Designing an antibody Fv against a MafI family immunity protein

The binder covers a mostly helical surface of its target, a MafI family immunity protein from Enterobacteriaceae, where aspartates and glutamates lie alongside aromatic and aliphatic side chains. All structures and binding outcomes here are computed rather than measured.

Target sequence: MDIKYKEIEAKLFELIDMLKTCFTQTELDEVIEFIKYNEYGLALDTVIDIIIEEDKKINNDILNMMIKLSNIMNLDSESLNKKMIAYIL

Starting Fv: VH: QVQLVQSGAEVKKPGASVKVSCKASGYTSTRYFIHWVRQAPGQGLEWMGWIYFSSGLTNYTQMFQGRVTMTRDTSISTAYMEVSRLRSDDTAVYYCARAAVIKGSIPGLDVWGKGTTVTVSS VL: QSALTQPPSASGSPGQSVTISCTGTSSNIGDDDDVSWYQQHPGKAPKLMIYEVSKRPSGVPDRFSGSKSGNTASLTVSGLQAEDEADYYCSSLGIDIEIVFGGGTKLTVL

In silico complex, binder last:
């Protein structure tokens, strides 16, 4: 496993731990399944989708971790930030 | 029940493109994959790639990289697969099939369209 | 050649059992890899019969069973019936959610 992928994986599990305050275990398992298949972008997309669909409220620490992950994976962090504004405590 | 309804048969000349549609019905979520699988006459199943319906993210088999494009329109619950620069050996039945993510599991391709026959005549 | 090797044909008499093998490598049929089996009648779309090595979808009879040992998955069809005559494909679900199909096995019920 590439060292970069190990860093992304570790941060995704940190995010999962932070999300235990507002996600159910079933929701977290869906995110973990994508990590199993090295689909880290889909794992983050799943977090975003669940927040929106289930109207979850997240703190700034969670948002900052999501933005950090998006940047490391070269995804669109501006779009992510815009999508999450309505869901911040 | 969940169904996948595909567009009708196509006859094309070499060098043309074909775009096949796959409309999903009975779905309450966009968190599923649409896989595209083709089958040439008398041959086995060949995976082409997937699109994740929610985000539009795709993954294509290397053989089709640069020739296949998968898209979707969430407003009408429809996925599309387009193959460009068609050759006679692209003659096949093209299936769309769903994989849903359920309780941290992906239970295989549980719903299939009936297939779209694409004939590339030389 | 398919990356998953199946015998091209198999046969049995009504009431007997037949086992179809699907052999890969540790990279596609290893300890953590999911294996599915599909049944396809002529002119029809494939139908999922087994997923996650040994699980049956609702509506699939329990005479269809799946297993895995080492890098070989097996589909066993017991109590063979005429309707079981079809092509059978194994598949593995791998990294990046890529699917690999076996070459297919034509099952004939004699």
């Amino acid at each position: 496993m590439d060292i970069k992928y190990k860093e992304i994986e570790a941060k995704l599990f940190e995010l999962i731990d932070m999300l235990k305050t507002c996600f159910t275990q079933t929701e977290l398992d869906e995110v973990i399944e994508f990590i199993k298949y090295n689909e880290y972008g889909l794992a983050l997309d799943t977090v975003i989708d669940i927040i929106i669909e289930e109207d979850k409220k997240i703190n700034n620490d969670i948002l900052n971790m999501m933005i950090k992950l998006s940047n490391i994976m070269n995804l669109d962090s501006e779009s992510l930030n815009k999508k999450m504004i309505a869901y911040i405590l | 029940q969940v169904q996948l309804v595909q567009s009708g048969a196509e006859v094309k000349k070499p060098g043309a493109s074909v775009k096949v549609s796959c409309k999903a019905s009975g779905y309450t979520s966009t968190r599923y994959f649409i896989h595209w699988v083709r089958q040439a006459p008398g041959q086995g199943l060949e995976w082409m790639g997937w699109i994740y319906f929610s985000s539009g993210l795709t993954n294509y088999t290397q053989m089709f990289q640069g020739r296949v494009t998968m898209t979707r329109d969430t407003s009408i619950s429809t996925a599309y697969m387009e193959v460009s620069r068609l050759r006679s050996d692209d003659t096949a039945v093209y299936y769309c099939a769903r994989a849903a993510v359920i309780k941290g599991s992906i239970p295989g391709l549980d719903v299939w369209g009936k297939g779209t026959t694409v004939t590339v005549s030389s | 050649q398919s990356a998953l090797t199946q015998p091209p044909s198999a046969s049995g008499s009504p009431g007997q059992s037949v086992t179809i093998s699907c052999t890969g490598t540790s990279s596609n049929i290893g300890d953590d890899d999911d294996v599915s089996w599909y049944q396809q009648h002529p002119g029809k779309a494939p139908k999922l019969m087994i997923y996650e090595v040994s699980k049956r979808p609702s509506g699939v009879p329990d005479r269809f069973s799946g297993s895995k040992s080492g890098n070989t998955a097996s589909l066993t069809v017991s109590g063979l019936q005429a309707e079981d005559e079809a092509d059978y494909y194994c598949s593995s679900l791998g990294i990046d959610i890529e699917i690999v199909f076996g070459g297919g096995t034509k099952l004939t019920v004699l």

Binder residues are marked HC (heavy chain) or LC (light chain) and numbered sequentially along each chain. Each trial mutates the best design so far, the incumbent, and is compared with it.

Trial 1. HC R31, in CDR-H1, forms salt bridges with target E30 and E53 and rests against D49. What does HC R31Y do?

Result: It is predicted to impair binding and is dropped. The variant cannot be placed reliably, so its contacts are unknown, but losing a positive charge among carboxylates is a plausible cause.

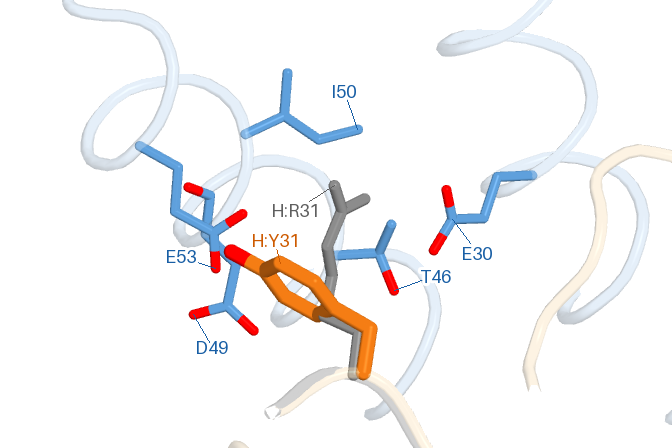
HC R31Y overlaid on the earlier pose near target E30, D49 and E53, with the old side chain gray, the new one orange and target residues blue. In every panel, a dashed line is a polar contact in that particular model; the text counts only contacts that most of the models share.

Trial 2. HC L57, in CDR-H2, lies against target L42. How does HC L57R fare?

Result: It comes out far ahead in the prediction and becomes the incumbent. The arginine contacts target G41, L42, D45 and L75 and forms a salt bridge with D45. Its long stem probably preserves leucine's hydrophobic contact while its tip adds a complementary charge.

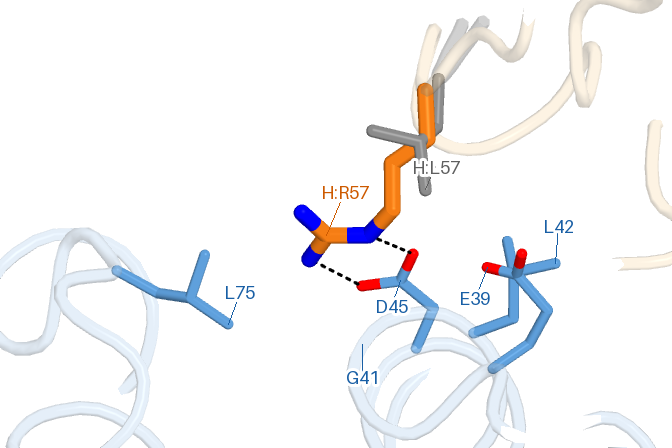
HC L57R with target G41, L42, D45 and L75.

Trial 3. HC V101, in CDR-H3, touches target E30 and F34. What follows from HC V101F?

Result: Predicted binding is about the same, so valine stays. The ring also reaches target E33, and gains elsewhere include a hydrogen bond from HC T30 to target E53. Losses, including the contact of HC I106 with target Y37, may offset these.

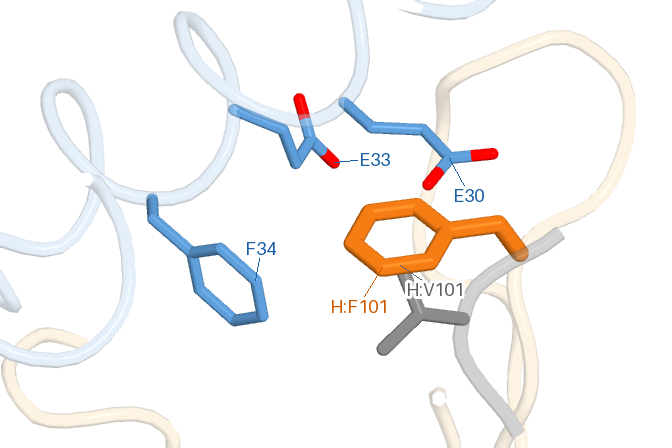
HC V101F with target E30, E33 and F34.

Trial 4. HC R31 pairs with target E30 and E53, while LC D32, in CDR-L1, grazes target K36. What happens with HC R31K plus LC D32S?

Result: The variant is predicted to bind far more weakly and is discarded. The lysine pairs with target D55 instead, and the serine skims target K82, suggesting a shifted pose. Lysine may be unable to span both glutamates as arginine's broad tip does, though neither mutation is tested alone.

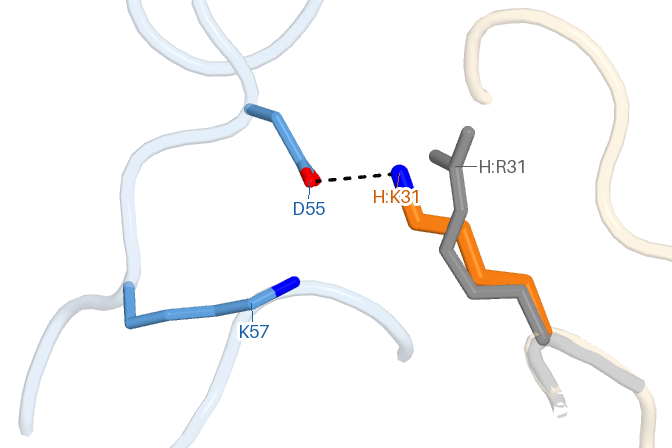
HC R31K near target D55 and K57, with the old binder overlaid on the new pose.

Trial 5. HC S105, in CDR-H3, only brushes target E33. Does HC S105L change anything?

Result: The prediction is essentially level, and the incumbent stands. Leucine hardly reaches target E33 either, so it probably finds little to bury itself against. LC D34 loses its hydrogen bond to target Y37 without evident cost.

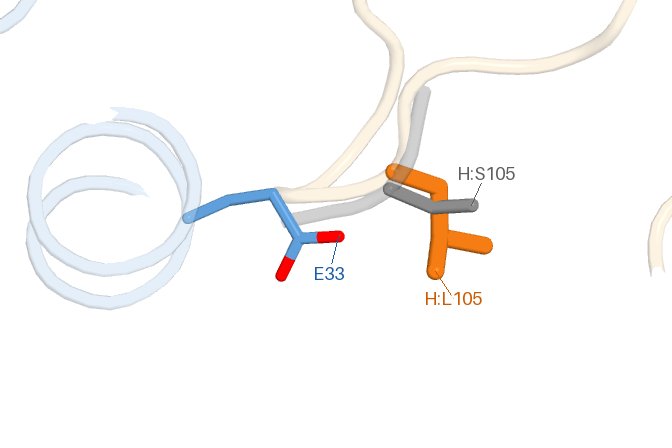
HC S105L with target E33.

Trial 6. LC D96, in CDR-L3, shares a backbone hydrogen bond with target Y37 and sits near the like-charged E39. HC S105 grazes target E33. How do HC S105H and LC D96N fare together?

Result: They are predicted to improve binding, and both are kept. The asparagine retains the backbone bond and hydrogen-bonds to target E39, while the histidine remains peripheral. Replacing repulsion with a hydrogen bond is a likely explanation, but the two contributions are not separated.

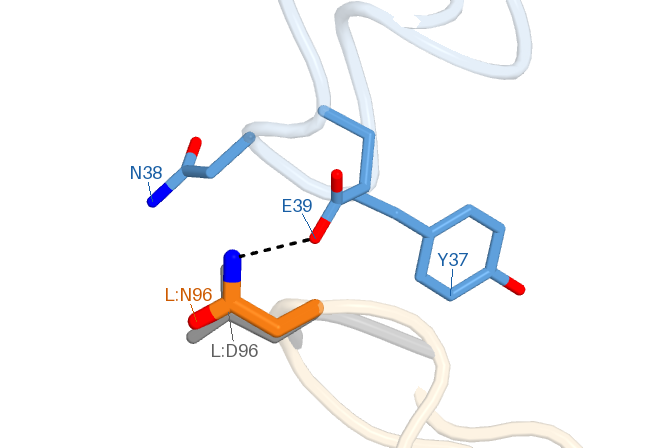
LC D96N with target Y37, N38 and E39.

Trial 7. HC K103, in CDR-H3, now makes only glancing contact with target T26. What does the charge reversal HC K103D do?

Result: Predicted binding hardly moves, and lysine stays. Aspartate makes the same faint contact, suggesting that charge matters little at this edge.

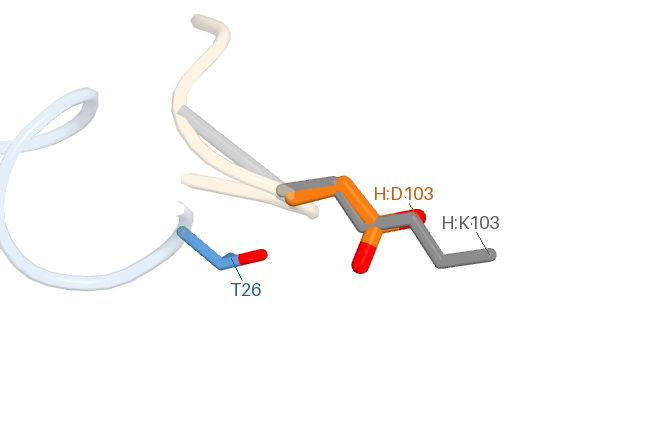
HC K103D with target T26.

Trial 8. HC L109, in CDR-H3, has no consistent contact with the target. What comes of HC L109M?

Result: It comes out about even in the prediction and is not adopted. Methionine makes no lasting contact either, which may explain the indifference.

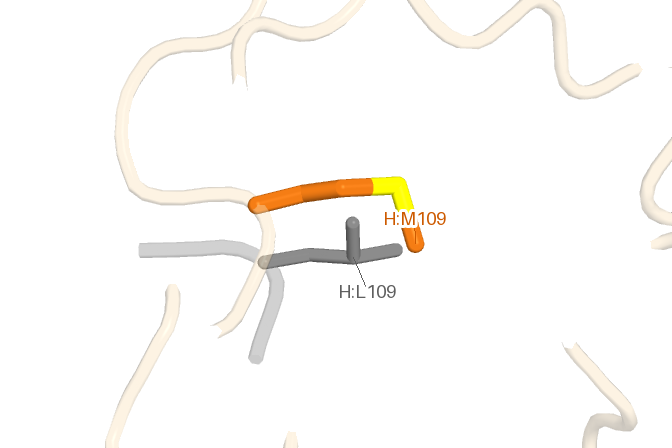
HC L109M, with no target residue close enough to draw.

Trial 9. HC P107 and HC L109 in CDR-H3, and LC E98 in CDR-L3, all lack stable target contacts. What happens with HC P107Q, HC L109M and LC E98Q combined?

Result: This variant is predicted to bind more tightly and becomes the incumbent. None of the new residues engages the target steadily, so contacts do not explain the gain. Altered loop flexibility or reduced negative charge might contribute.

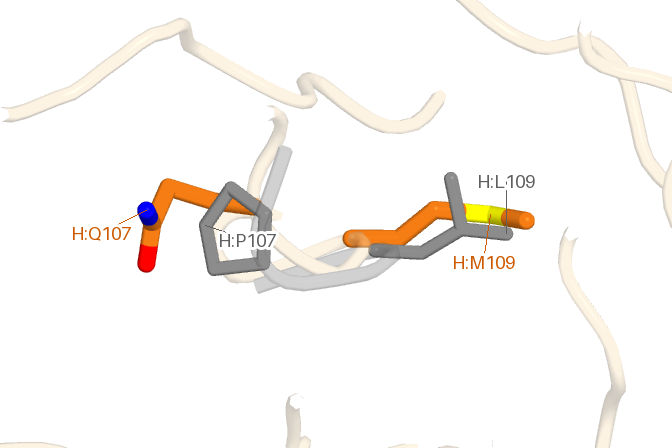
HC P107Q and HC L109M, with no target residue close enough to draw.

Trial 10. HC S54, in CDR-H2, hydrogen-bonds to target D49. How does HC S54I compare?

Result: It comes out behind in the prediction, so serine stays. Isoleucine touches target D49 but has no hydroxyl to offer it. The neighboring bond from HC S55 to target D45 also disappears, as do contacts of HC R31 with target D49 and HC R57 with target L75, suggesting that the bulk unsettles this patch.

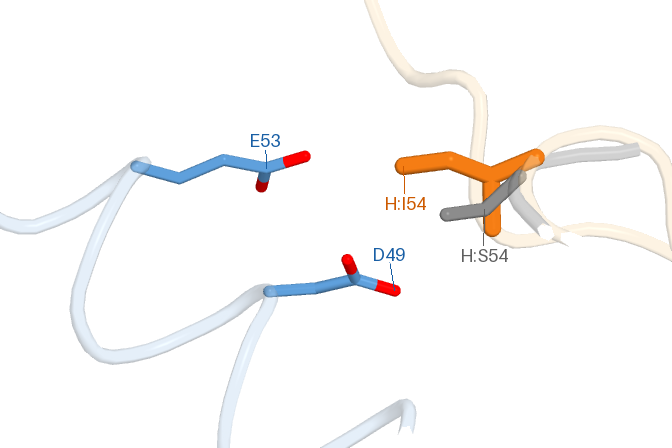
HC S54I with target D49 and E53.

Trial 11. HC S29, in CDR-H1, skims target E53. In CDR-L3, LC L93 meets target Y37, and LC I97 meets target F34, Y37 and E39. What do HC S29L, LC L93V and LC I97L do together?

Result: Far weaker binding is predicted, and all are dropped. Both LC positions keep their partners, while HC L29 makes no stable contact. HC Y52 trades contact with target F34 for a hydrogen bond to D49, and HC R57 and HC V101 lose some packing. The fit may depend on exact side-chain shape, but no single mutation can be blamed.

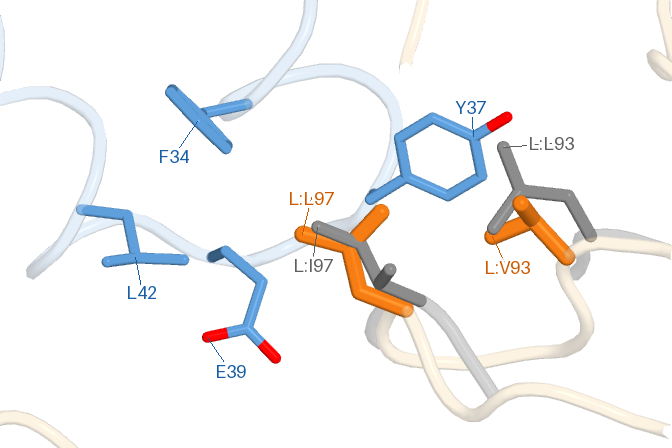
LC I97L and LC L93V with target F34, Y37, E39 and L42.

Trial 12. HC G104, in CDR-H3, lightly brushes target T26, D29, E30 and E33. What is the effect of HC G104F?

Result: The mutation is predicted to impair binding, and glycine remains. The ring settles against target T26 and D29, but HC I106 loses its backbone hydrogen bond to target E33. Glycine may allow a loop shape that supports this bond.

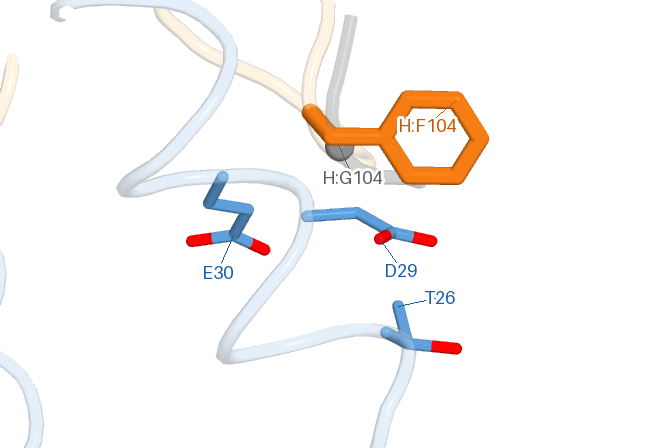
HC G104F with target T26, D29 and E30.

Trial 13. HC R31 bridges target E30 and E53, and LC G94, in CDR-L3, grazes target Y37. How does HC R31P with LC G94M fare?

Result: The pair falls far behind in the prediction and is rejected. Proline forms neither salt bridge, methionine scarcely reaches target Y37, and LC N96 loses hydrogen bonds to target N38 and E39. Disruption at either site could be responsible.

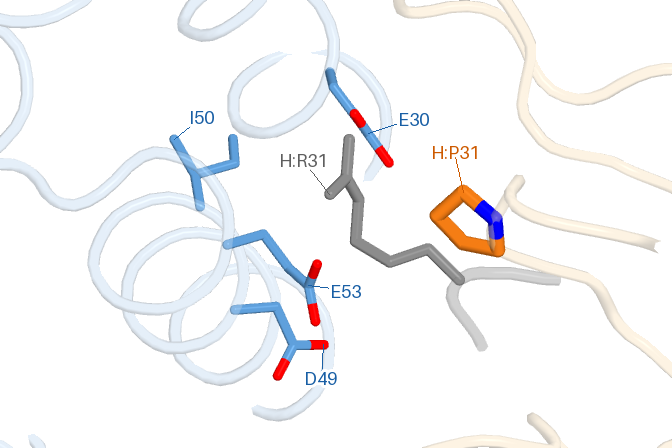
HC R31P with target E30, D49, I50 and E53.

Trial 14. HC N59, in CDR-H2, is just within reach of target E39. What does HC N59R do?

Result: Predicted binding is much the same, and the incumbent stands. Arginine does form a salt bridge with target E39, but the cost of shedding water and fixing a flexible side chain may cancel the benefit.

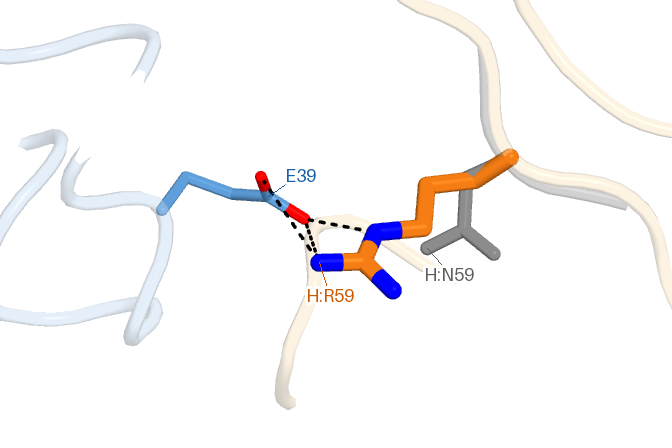
HC N59R with target E39.

Trial 15. HC S29 skims target E53, and HC R31 pairs with target E30 and E53. HC I106, in CDR-H3, lies against target E33, F34 and Y37, with a backbone bond to E33. What follows from HC S29T, HC R31K and HC I106F?

Result: Together they are predicted to impair binding greatly, and none is kept. No reliable pose emerges to explain why. The arginine is again replaced, but crowding by the phenylalanine or an effect of the threonine is also possible.

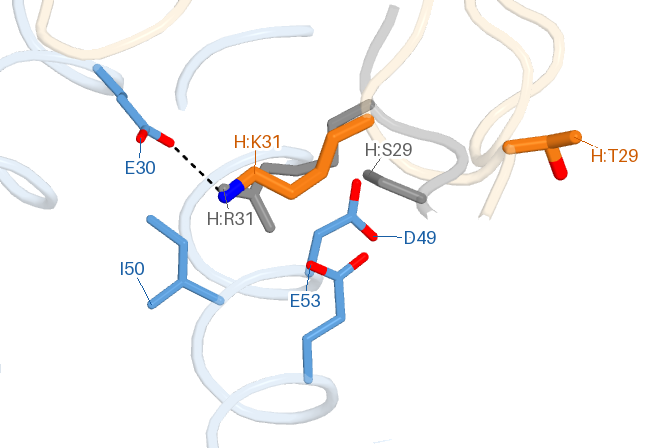
HC R31K and HC S29T with target E30, D49, I50 and E53.

Trial 16. LC D32 now has a backbone hydrogen bond to target K36, and LC N96 hydrogen-bonds to target Y37, N38 and E39. What happens with LC D32G and LC N96K?

Result: The variant draws level in the prediction and is not adopted. Glycine loses touch with the target, while lysine keeps the backbone bond to target Y37, contacts N38 and forms a salt bridge with E39. The gains and losses may balance.

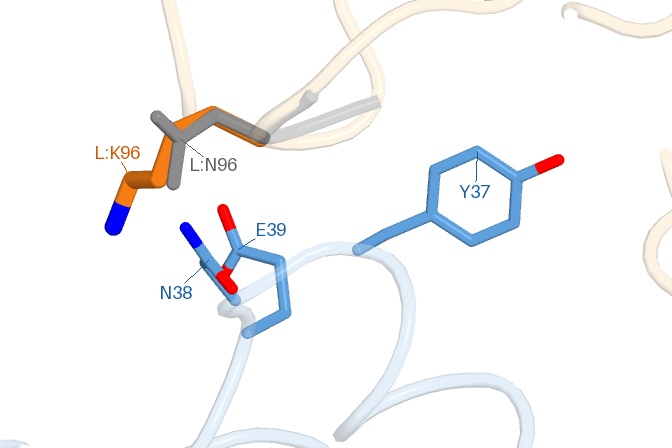
LC N96K with target Y37, N38 and E39.

The best design is the incumbent from trial 9, carrying HC L57R, S105H, P107Q and L109M with LC D96N and E98Q. It is predicted to bind far more tightly than the start.

Final Fv: VH: QVQLVQSGAEVKKPGASVKVSCKASGYTSTRYFIHWVRQAPGQGLEWMGWIYFSSGRTNYTQMFQGRVTMTRDTSISTAYMEVSRLRSDDTAVYYCARAAVIKGHIQGMDVWGKGTTVTVSS VL: QSALTQPPSASGSPGQSVTISCTGTSSNIGDDDDVSWYQQHPGKAPKLMIYEVSKRPSGVPDRFSGSKSGNTASLTVSGLQAEDEADYYCSSLGINIQIVFGGGTKLTVL

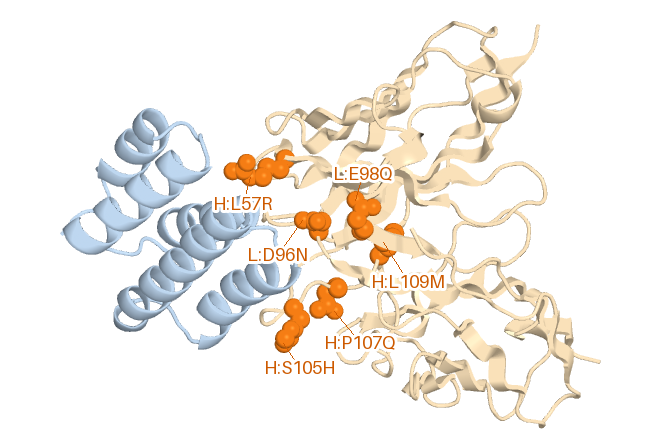
The final complex, with the target pale blue, the binder pale orange and side chains that differ from the start as orange spheres.

Against this target, the predictions favor well-placed arginines: HC R31 between target E30 and E53, and HC R57 across target L42 to D45. They also favor small hydrogen-bond donors at HC 54 and 55, facing target D49 and D45, and probably a non-acidic residue at LC 96, beside target E39. The target's hydrophobic F34, Y37 and L42 are covered by aromatic HC F33, W50 and Y52 and by aliphatic HC I106 and LC L93, I95 and I97.

The predictions argue against replacing HC R31 or putting bulky hydrophobic residues at HC 54 or 104, and suggest caution in reshaping the aliphatic residues around target Y37. Extra contacts or salt bridges do not always improve predicted binding, so each is best weighed against the interactions it might displace.